Designing a nanobody against a rubrerythrin domain

A binder at this site must cover greasy and aromatic side chains on helices that also bristle with charge, much of it from glutamates. Burying the former sheds water favorably, while burying the latter is costly without a polar partner. The target is a rubrerythrin diiron-binding domain-containing protein from Candidatus Wirthbacteria. All structures and binding effects here are computed, not measured.

Target sequence: MTDALHTAIENAIDAEIRIRDFYLSAVGKVESDLSRDVLKFLAAQEMRHIADIQDFHKSIDGALIQFNLDERIAVVTRDKAREFFGQHRKDFEATVDASPHDVEIYRLALAMEKNGYTFYHTQAQAAVDERARRLFSFLEAEEIEHYELIENISAFFLDPVGWNTKEEKWFFEG

Starting nanobody: DVQLVESGGGLVQPGGSLRLSCAASESDFFLARAAWYRQGPGEQRELVAVIIFERKVRYADSVKGRFTISRDNAKNMVYLLMSNLRPEDTAVYYCNRNRGGPWGQGTQVTVSS

The two are predicted to dock like this:
């Protein structure tokens, strides 16, 4: 593999680790129990991405012969999010008070996800290796899903009552 | 201090069409997210359509199949094409990237027979 691809993979892993660590550290900083569960959910998605990128890296070096890219990119955040929010539906519906402190945490998260989108978009456009391009395009799409999810959650904590009574619950629409 | 200018509203009969436009004074205001909201008489401002990173588009159920959001990245412009308009679409329409930013004056859309 080219030095450029190895560098892109290493940078991707580093970026995903930084985002995961941001979510995990933010668990101790938010005031809502629901925000803690959301942040742990987001960290888990980043952990899955780290493993996928690490395993892809091993596969191109011949160290992991049973890697299946099609199976990895079939596991998407939107499906996991639908399951997560279905399990927490009562908690979302019972919440009536805004949590503006937590909203500021989600604003920082949005900035990190925007940077992740830009990185993967650039890597997908530059990739010569077809499997690398497919992986980076998948991760680009995942960053879009993370951004939309966090934007929706931020709207919830700004105005839970409005969120529950309006079409703002778009991530439940599957 | 971003300035948002909505235009293209007016009076139209049911079944008619309108195209709304939105300009922002900052060149990258809509880079990650652009959205249209509306506020009907006596109602709160509600999300109608959103476009994220030029790739993902979502609509409120009440407007799916009738409204189309789009943007022109070079001009930092956002559009809402509204077709098959109904009286319940009557509202002041606003553009923004999210609910927390400054708001323009909006553009009035009135659908009446």
């Amino acid at each position: 593999m080219t030095d450029a691809l190895h560098t892109a993979i290493e940078n991707a892993i580093d970026a995903e680790i930084r985002i995961r660590d941001f979510y995990l550290s933010a668990v101790g900083k938010v005031e809502s129990d629901l925000s803690r569960d959301v942040l742990k959910f987001l960290a888990a998605q980043e952990m899955r991405h780290i493993a996928d990128i690490q395993d892809f890296h091993k596969s191109i070096d011949g160290a992991l012969i049973q890697f299946n890219l099609d199976e990895r990119i079939a596991v998407v955040t939107r499906d996991k999010a639908r399951e997560f929010f279905g399990q927490h539906r009562k908690d979302f519906e019972a919440t009536v008070d805004a949590s503006p402190h937590d909203v500021e945490i989600y604003r920082l998260a949005l900035a990190m996800e925007k940077n992740g989108y830009t990185f993967y978009h650039t890597q997908a456009q530059a990739a010569v290796d077809e499997r690398a391009r497919r992986l980076f395009s998948f991760l680009e799409a995942e960053e879009i899903e993370h951004y939309e999810l966090i934007e929706n959650i931020s709207a919830f904590f700004l105005d839970p009552v409005g969120w529950n009574t309006k079409e703002e619950k778009w991530f439940f629409e599957g | 201090d971003v300035q948002l200018v909505e235009s293209g509203g007016g009076l139209v009969q049911p079944g008619g069409s309108l195209r709304l436009s939105c300009a922002a004074s900052e060149s990258d205001f809509f880079l990650a997210r652009a959205a249209w909201y509306r506020q009907g008489p006596g109602e709160q401002r509600e999300l109608v359509a959103v476009i994220i990173f030029e790739r993902k588009v979502r609509y409120a159920d009440s407007v799916k199949g009738r409204f189309t959001i789009s943007r022109d990245n070079a001009k930092n412009m956002v559009y809402l094409l509204m077709s098959n308009l109904r009286p319940e679409d009557t509202a002041v329409y606003y553009c923004n990237r999210n609910r927390g930013g400054p708001w323009g004056q909006g553009t009035q859309v009135t659908v009446s027979s």

Numbering runs sequentially along each chain, not by an antibody scheme. Every substitution is in the binder and is judged against the working design, the best so far, which begins as the starting nanobody.

Problem: Identify the predicted impact of F53L, in CDR2, on binding strength.

Solution: Predicted strength decreases, so F53 stays. Its ring lies against target K114, Y117, I144 and Y147, whereas the leucine design cannot be placed with confidence. Leucine is greasy too, so the flat ring may be what matters.

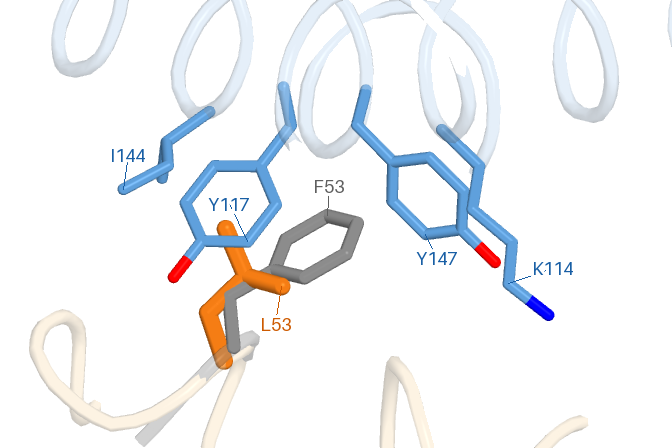
F53L laid onto the earlier pose near target K114, Y117, I144 and Y147, with the old side chain gray, the new one orange and target residues blue. In every panel, a dashed line is a polar contact in that particular model; some don't hold up in repeat predictions, and the text doesn't count them.

Problem: Is R58E, in CDR2, a predicted gain, loss or wash?

Solution: A loss, and R58 remains. Although close to positive target R78, the arginine forms a salt bridge with target E148, rests on target W170 and hydrogen-bonds to its backbone. The new pose is uncertain, but glutamate would plausibly repel E148.

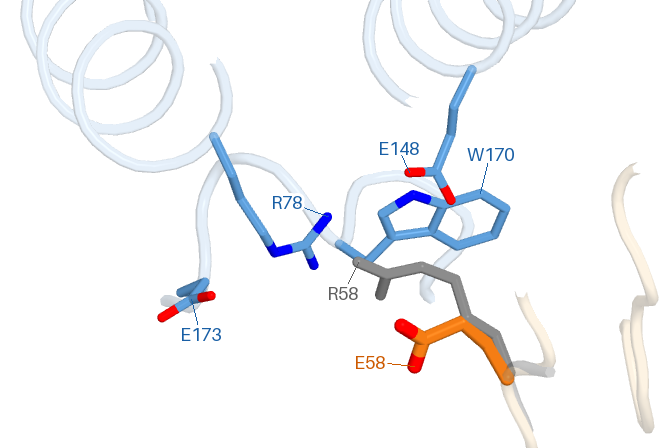
R58E with target R78, E148 and W170.

Problem: What would you expect F53R+R58G, both in CDR2, to do to binding?

Solution: Probably weaken it greatly, so neither is kept. No reliable pose emerges. The pair removes both the ring beside target Y117 and the arginine that reaches target E148 and W170, and their shares of the loss cannot be separated.

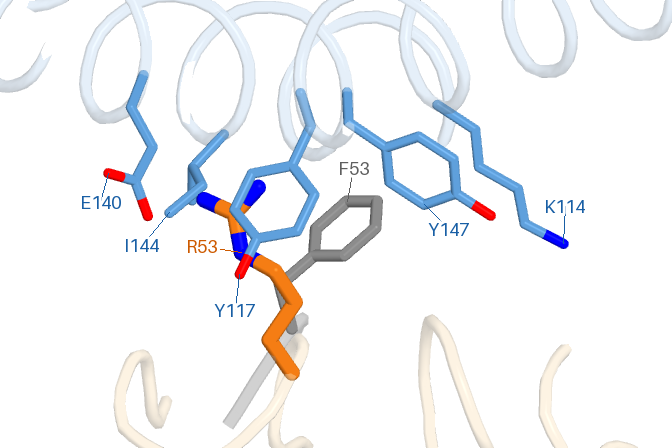
F53R laid onto the earlier pose near target K114, Y117, I144 and Y147.

Problem: Does the CDR2 variant R55D retain less predicted affinity than the working design?

Solution: Yes, far less, and it is dropped. R55 pairs with target E140 and leans on target I144. The aspartate design has no trustworthy pose, but a short acid would likely lose that reach and repel the glutamate.

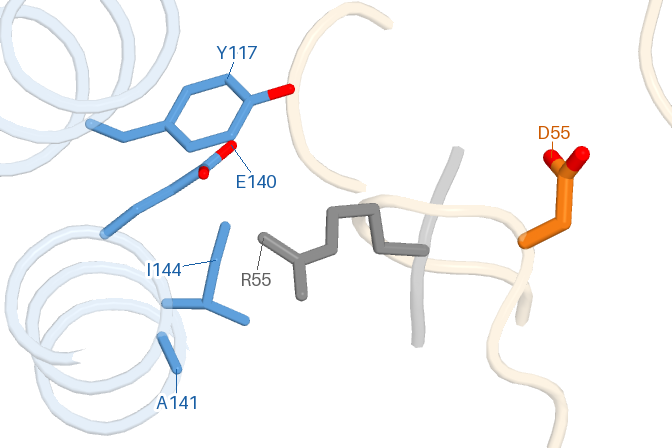
R55D with target E140, A141 and I144.

Problem: How does Y59R, in CDR2, affect modelled binding strength?

Solution: It is essentially unaffected, so Y59 stays. The tyrosine has no lasting contact, and arginine only grazes target W170. Binder Q44 also meets target K166, without evident benefit.

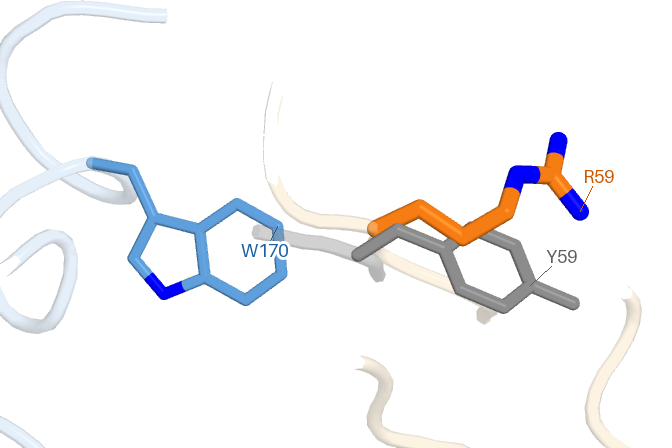
Y59R beside target W170.

Problem: Gain, loss or wash for R97E, in CDR3?

Solution: A predicted gain, and this becomes the working design. R97 only brushes target E151, while E97 forms a salt bridge with target K114 and a hydrogen bond to target Y147. An acid apparently suits this spot beside a lysine, even though binder K56 stops resting on target E148 and binder D61 nears the like-charged target E167.

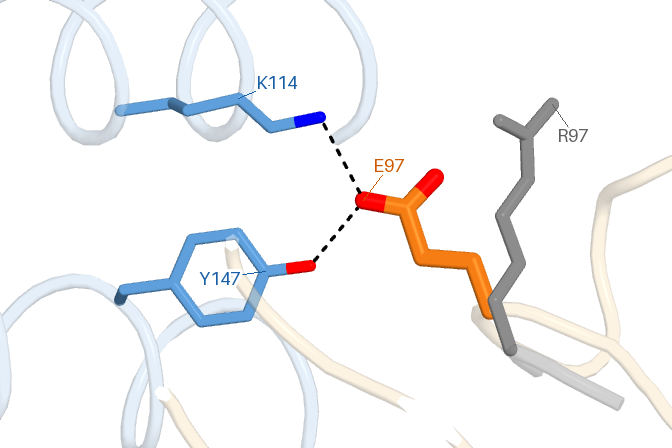
R97E with target K114 and Y147.

Problem: What, if anything, should A32M+G100F+G101E, spanning CDR1 and CDR3, do to binding?

Solution: Probably strengthen it, and all three are carried forward. A32 touches target K114 and Y147, and the longer methionine adds target Y117 and I144. G100 scarcely meets target L158, whereas phenylalanine settles against target V103, R107, L110 and S154. Position 101 makes no steady contact either way.

The pose shifts: binder D28 and F29 gain backbone hydrogen bonds with target K114, while binder F53 leaves target Y147 and binder R55 loses target E140. Greater nonpolar burial is a plausible cause of the gain, but no substitution earns the credit alone.

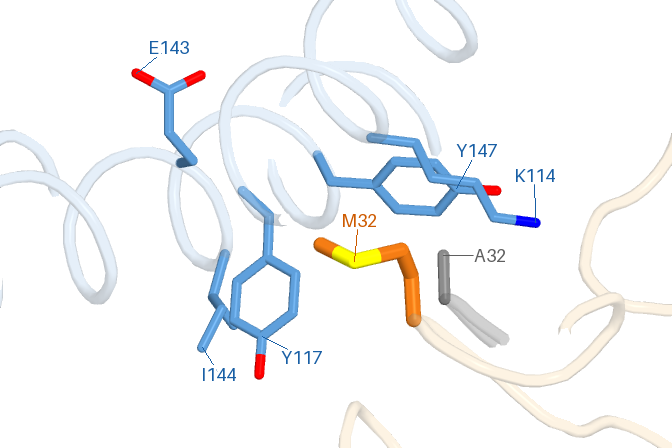
A32M among target K114, Y117, I144 and Y147.

Problem: Is R99Y, in CDR3, predicted to hold less affinity than the working design?

Solution: Yes, much less, so R99 stays. The arginine forms salt bridges with target E151 and E168, shares a backbone hydrogen bond with E151, and lies along target A155 and L158. Tyrosine keeps only L158, and binder N98 loses target L110. A long, positive side chain seems needed between these acids.

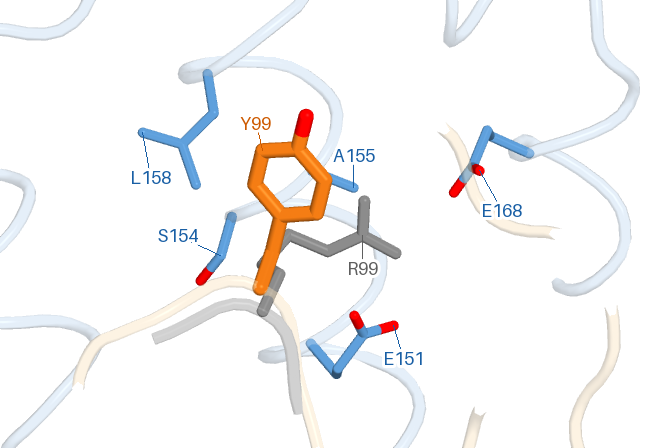
R99Y with target E151, A155, L158 and E168.

Problem: Identify the computed effect of D28N+R33K+F100V, in CDR1 and CDR3.

Solution: Predicted strength falls sharply, and the set is discarded. In the working design, D28 has a backbone hydrogen bond with target K114, R33 lies on target Y147 and pairs with target E151, and F100 covers the patch around target L110. Lysine's shorter reach or valine's smaller surface could be responsible, but the pose is too uncertain to say.

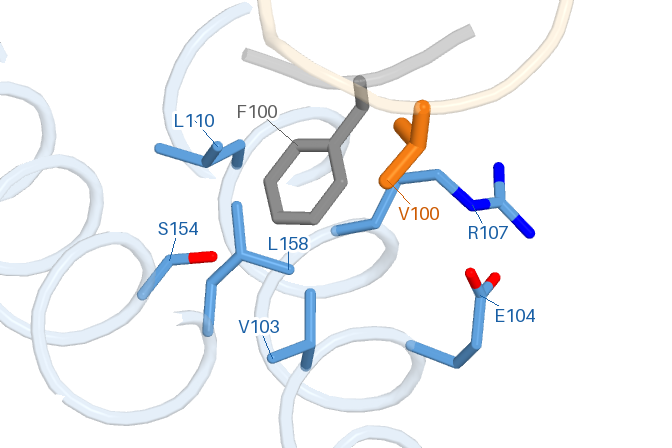
F100V with target V103, R107, L110 and S154.

Problem: Would you call F53H+K56R, in CDR2, a gain, loss or wash?

Solution: A predicted gain, giving a new working design. Histidine keeps phenylalanine's contacts with target Y117 and I144 and adds a hydrogen bond to Y117. Position 56 trades contact with target W170 for a salt bridge to target E145, remaining near target R78. Binder R99 gains packing against target E151 and S154, while the backbone bonds of binder D28 and F29 disappear. Either substitution may drive the gain, although histidine fits the idea that position 53 favors a ring.

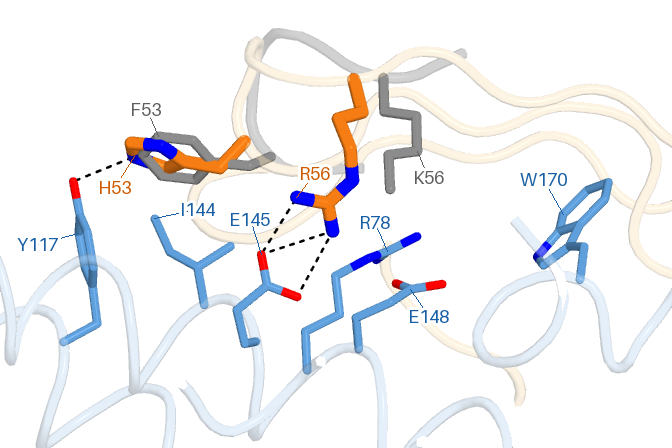
F53H+K56R with target R78, Y117, I144, E145 and W170.

Problem: What would you expect from L31Q+R33Y+N98F, in CDR1 and CDR3?

Solution: Probably much weaker binding, so none is kept. L31 rests on target K114 and Y117, R33 bridges target E148 and E151, and N98 touches target L110 and E151 while hydrogen-bonding to target Y147. The replacements sacrifice a greasy side chain, a charge and a small amide together. With no dependable pose, the blame stays unassigned.

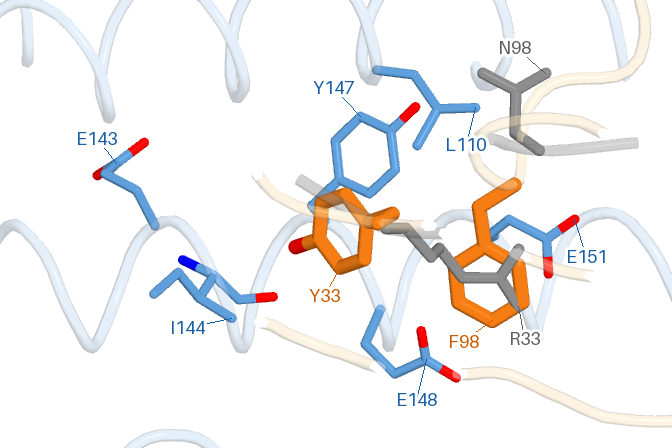
R33Y+N98F laid onto the earlier pose near target L110, Y147, E148 and E151.

Problem: Does M32K+R55D, in CDR1 and CDR2, retain less modelled affinity than the working design?

Solution: Yes, far less, and both are rejected. The pose is unresolved, but lysine would put a charge in methionine's largely nonpolar niche, beside positive target K114. R55 now only skims target A141, I144 and E145, yet aspartate may still be unwelcome near those acidic surroundings, as its earlier result suggests.

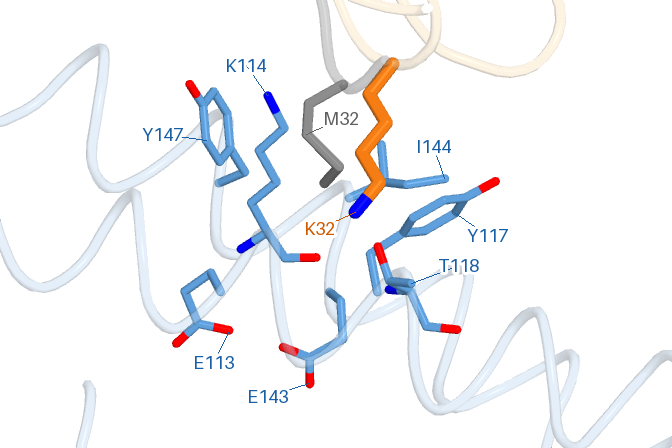
M32K laid onto the earlier pose near target K114, Y117, I144 and Y147.

Problem: Identify the predicted impact of V57L, in CDR2.

Solution: Predicted strength is about the same, and V57 stays. Neither side chain steadily touches the target, so the extra carbon has nothing there to cover. Binder E97 gains packing against target K114, to no clear effect.

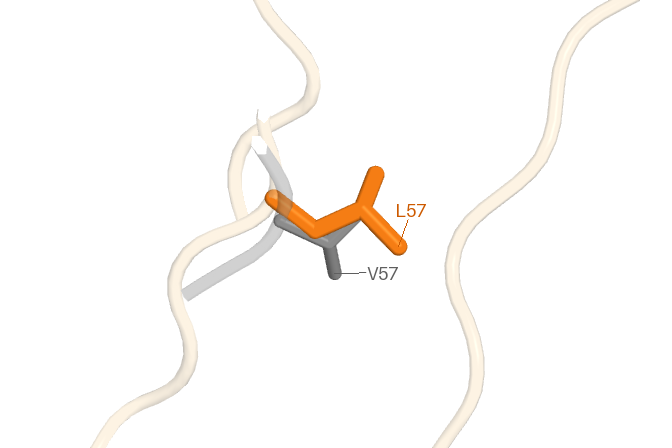
V57L, with no target residue close enough to draw.

Problem: Gain, loss or wash for M32S+F100I, in CDR1 and CDR3?

Solution: A large predicted loss, so the working design stands. Serine loses methionine's contacts with target I144 and Y147 and hardly reaches target K114 and Y117. Isoleucine keeps phenylalanine's partners and adds a backbone hydrogen bond with target R107. The pose shifts, separating binder L31 from K114 and breaking binder H53's hydrogen bond to Y117. The vacated space at position 32 is the likelier cause, though it is not isolated.

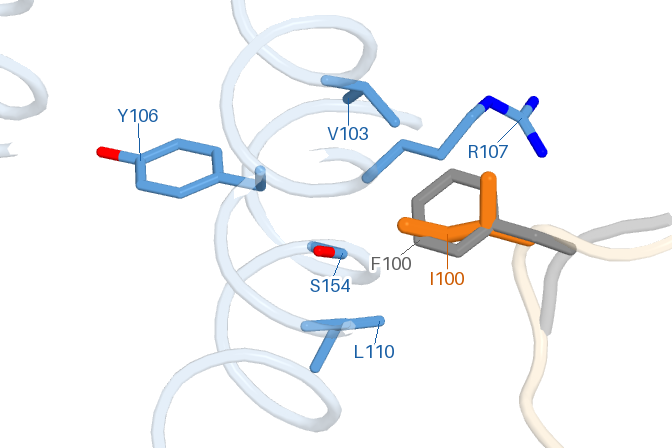
F100I with target V103, R107, L110 and S154.

Problem: What would you expect F100W, in CDR3, to do to binding?

Solution: Probably little, and F100 stays. Tryptophan covers the same patch and extends to target L158, and binder D28 regains its backbone bond with target K114. However, binder Y37 loses its hydrogen bond to target E151 and binder E46 its salt bridge to target K166, so the changes may cancel.

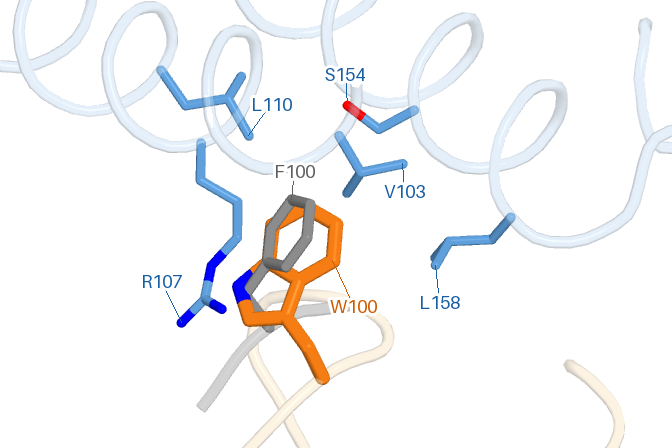
F100W with target V103, R107, L110, S154 and L158.

The best design overall carries A32M+F53H+K56R+R97E+G100F+G101E. It is predicted to bind far better than the start, with a confidently modelled interface.

Final sequence: DVQLVESGGGLVQPGGSLRLSCAASESDFFLMRAAWYRQGPGEQRELVAVIIHERRVRYADSVKGRFTISRDNAKNMVYLLMSNLRPEDTAVYYCNENRFEPWGQGTQVTVSS

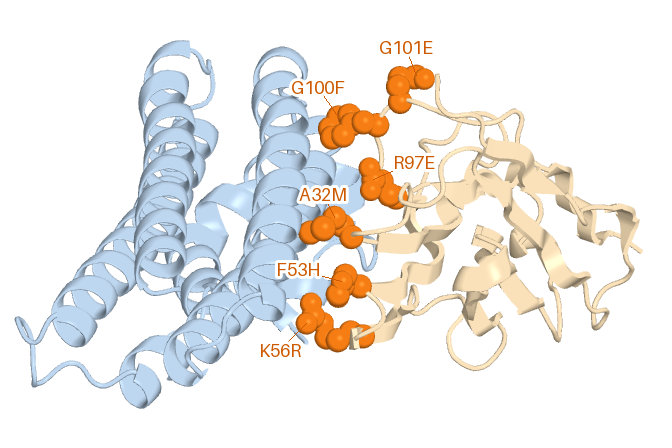
The final complex, with the target pale blue, the binder pale orange and side chains that differ from the start as orange spheres.

The predictions favor a binder that covers two largely nonpolar patches and matches the surrounding charges. Around target Y117, I144 and Y147, that means leucine at binder position 31, a long nonpolar side chain at 32 and a ring at 53. Around target V103 and L110, phenylalanine or tryptophan serves at binder position 100. Binder arginines at 33, 56 and 99 meet target E145, E148, E151 and E168, binder R58 rests on target W170, and an acid at binder position 97 answers target K114.

The clearest things to avoid are acids at binder positions 55 and 58, leucine at 53 and tyrosine at 99. Serine or lysine at 32 also looks unfavorable, though each appears only alongside another substitution. The changes tried at 57 and 59 offer no predicted benefit.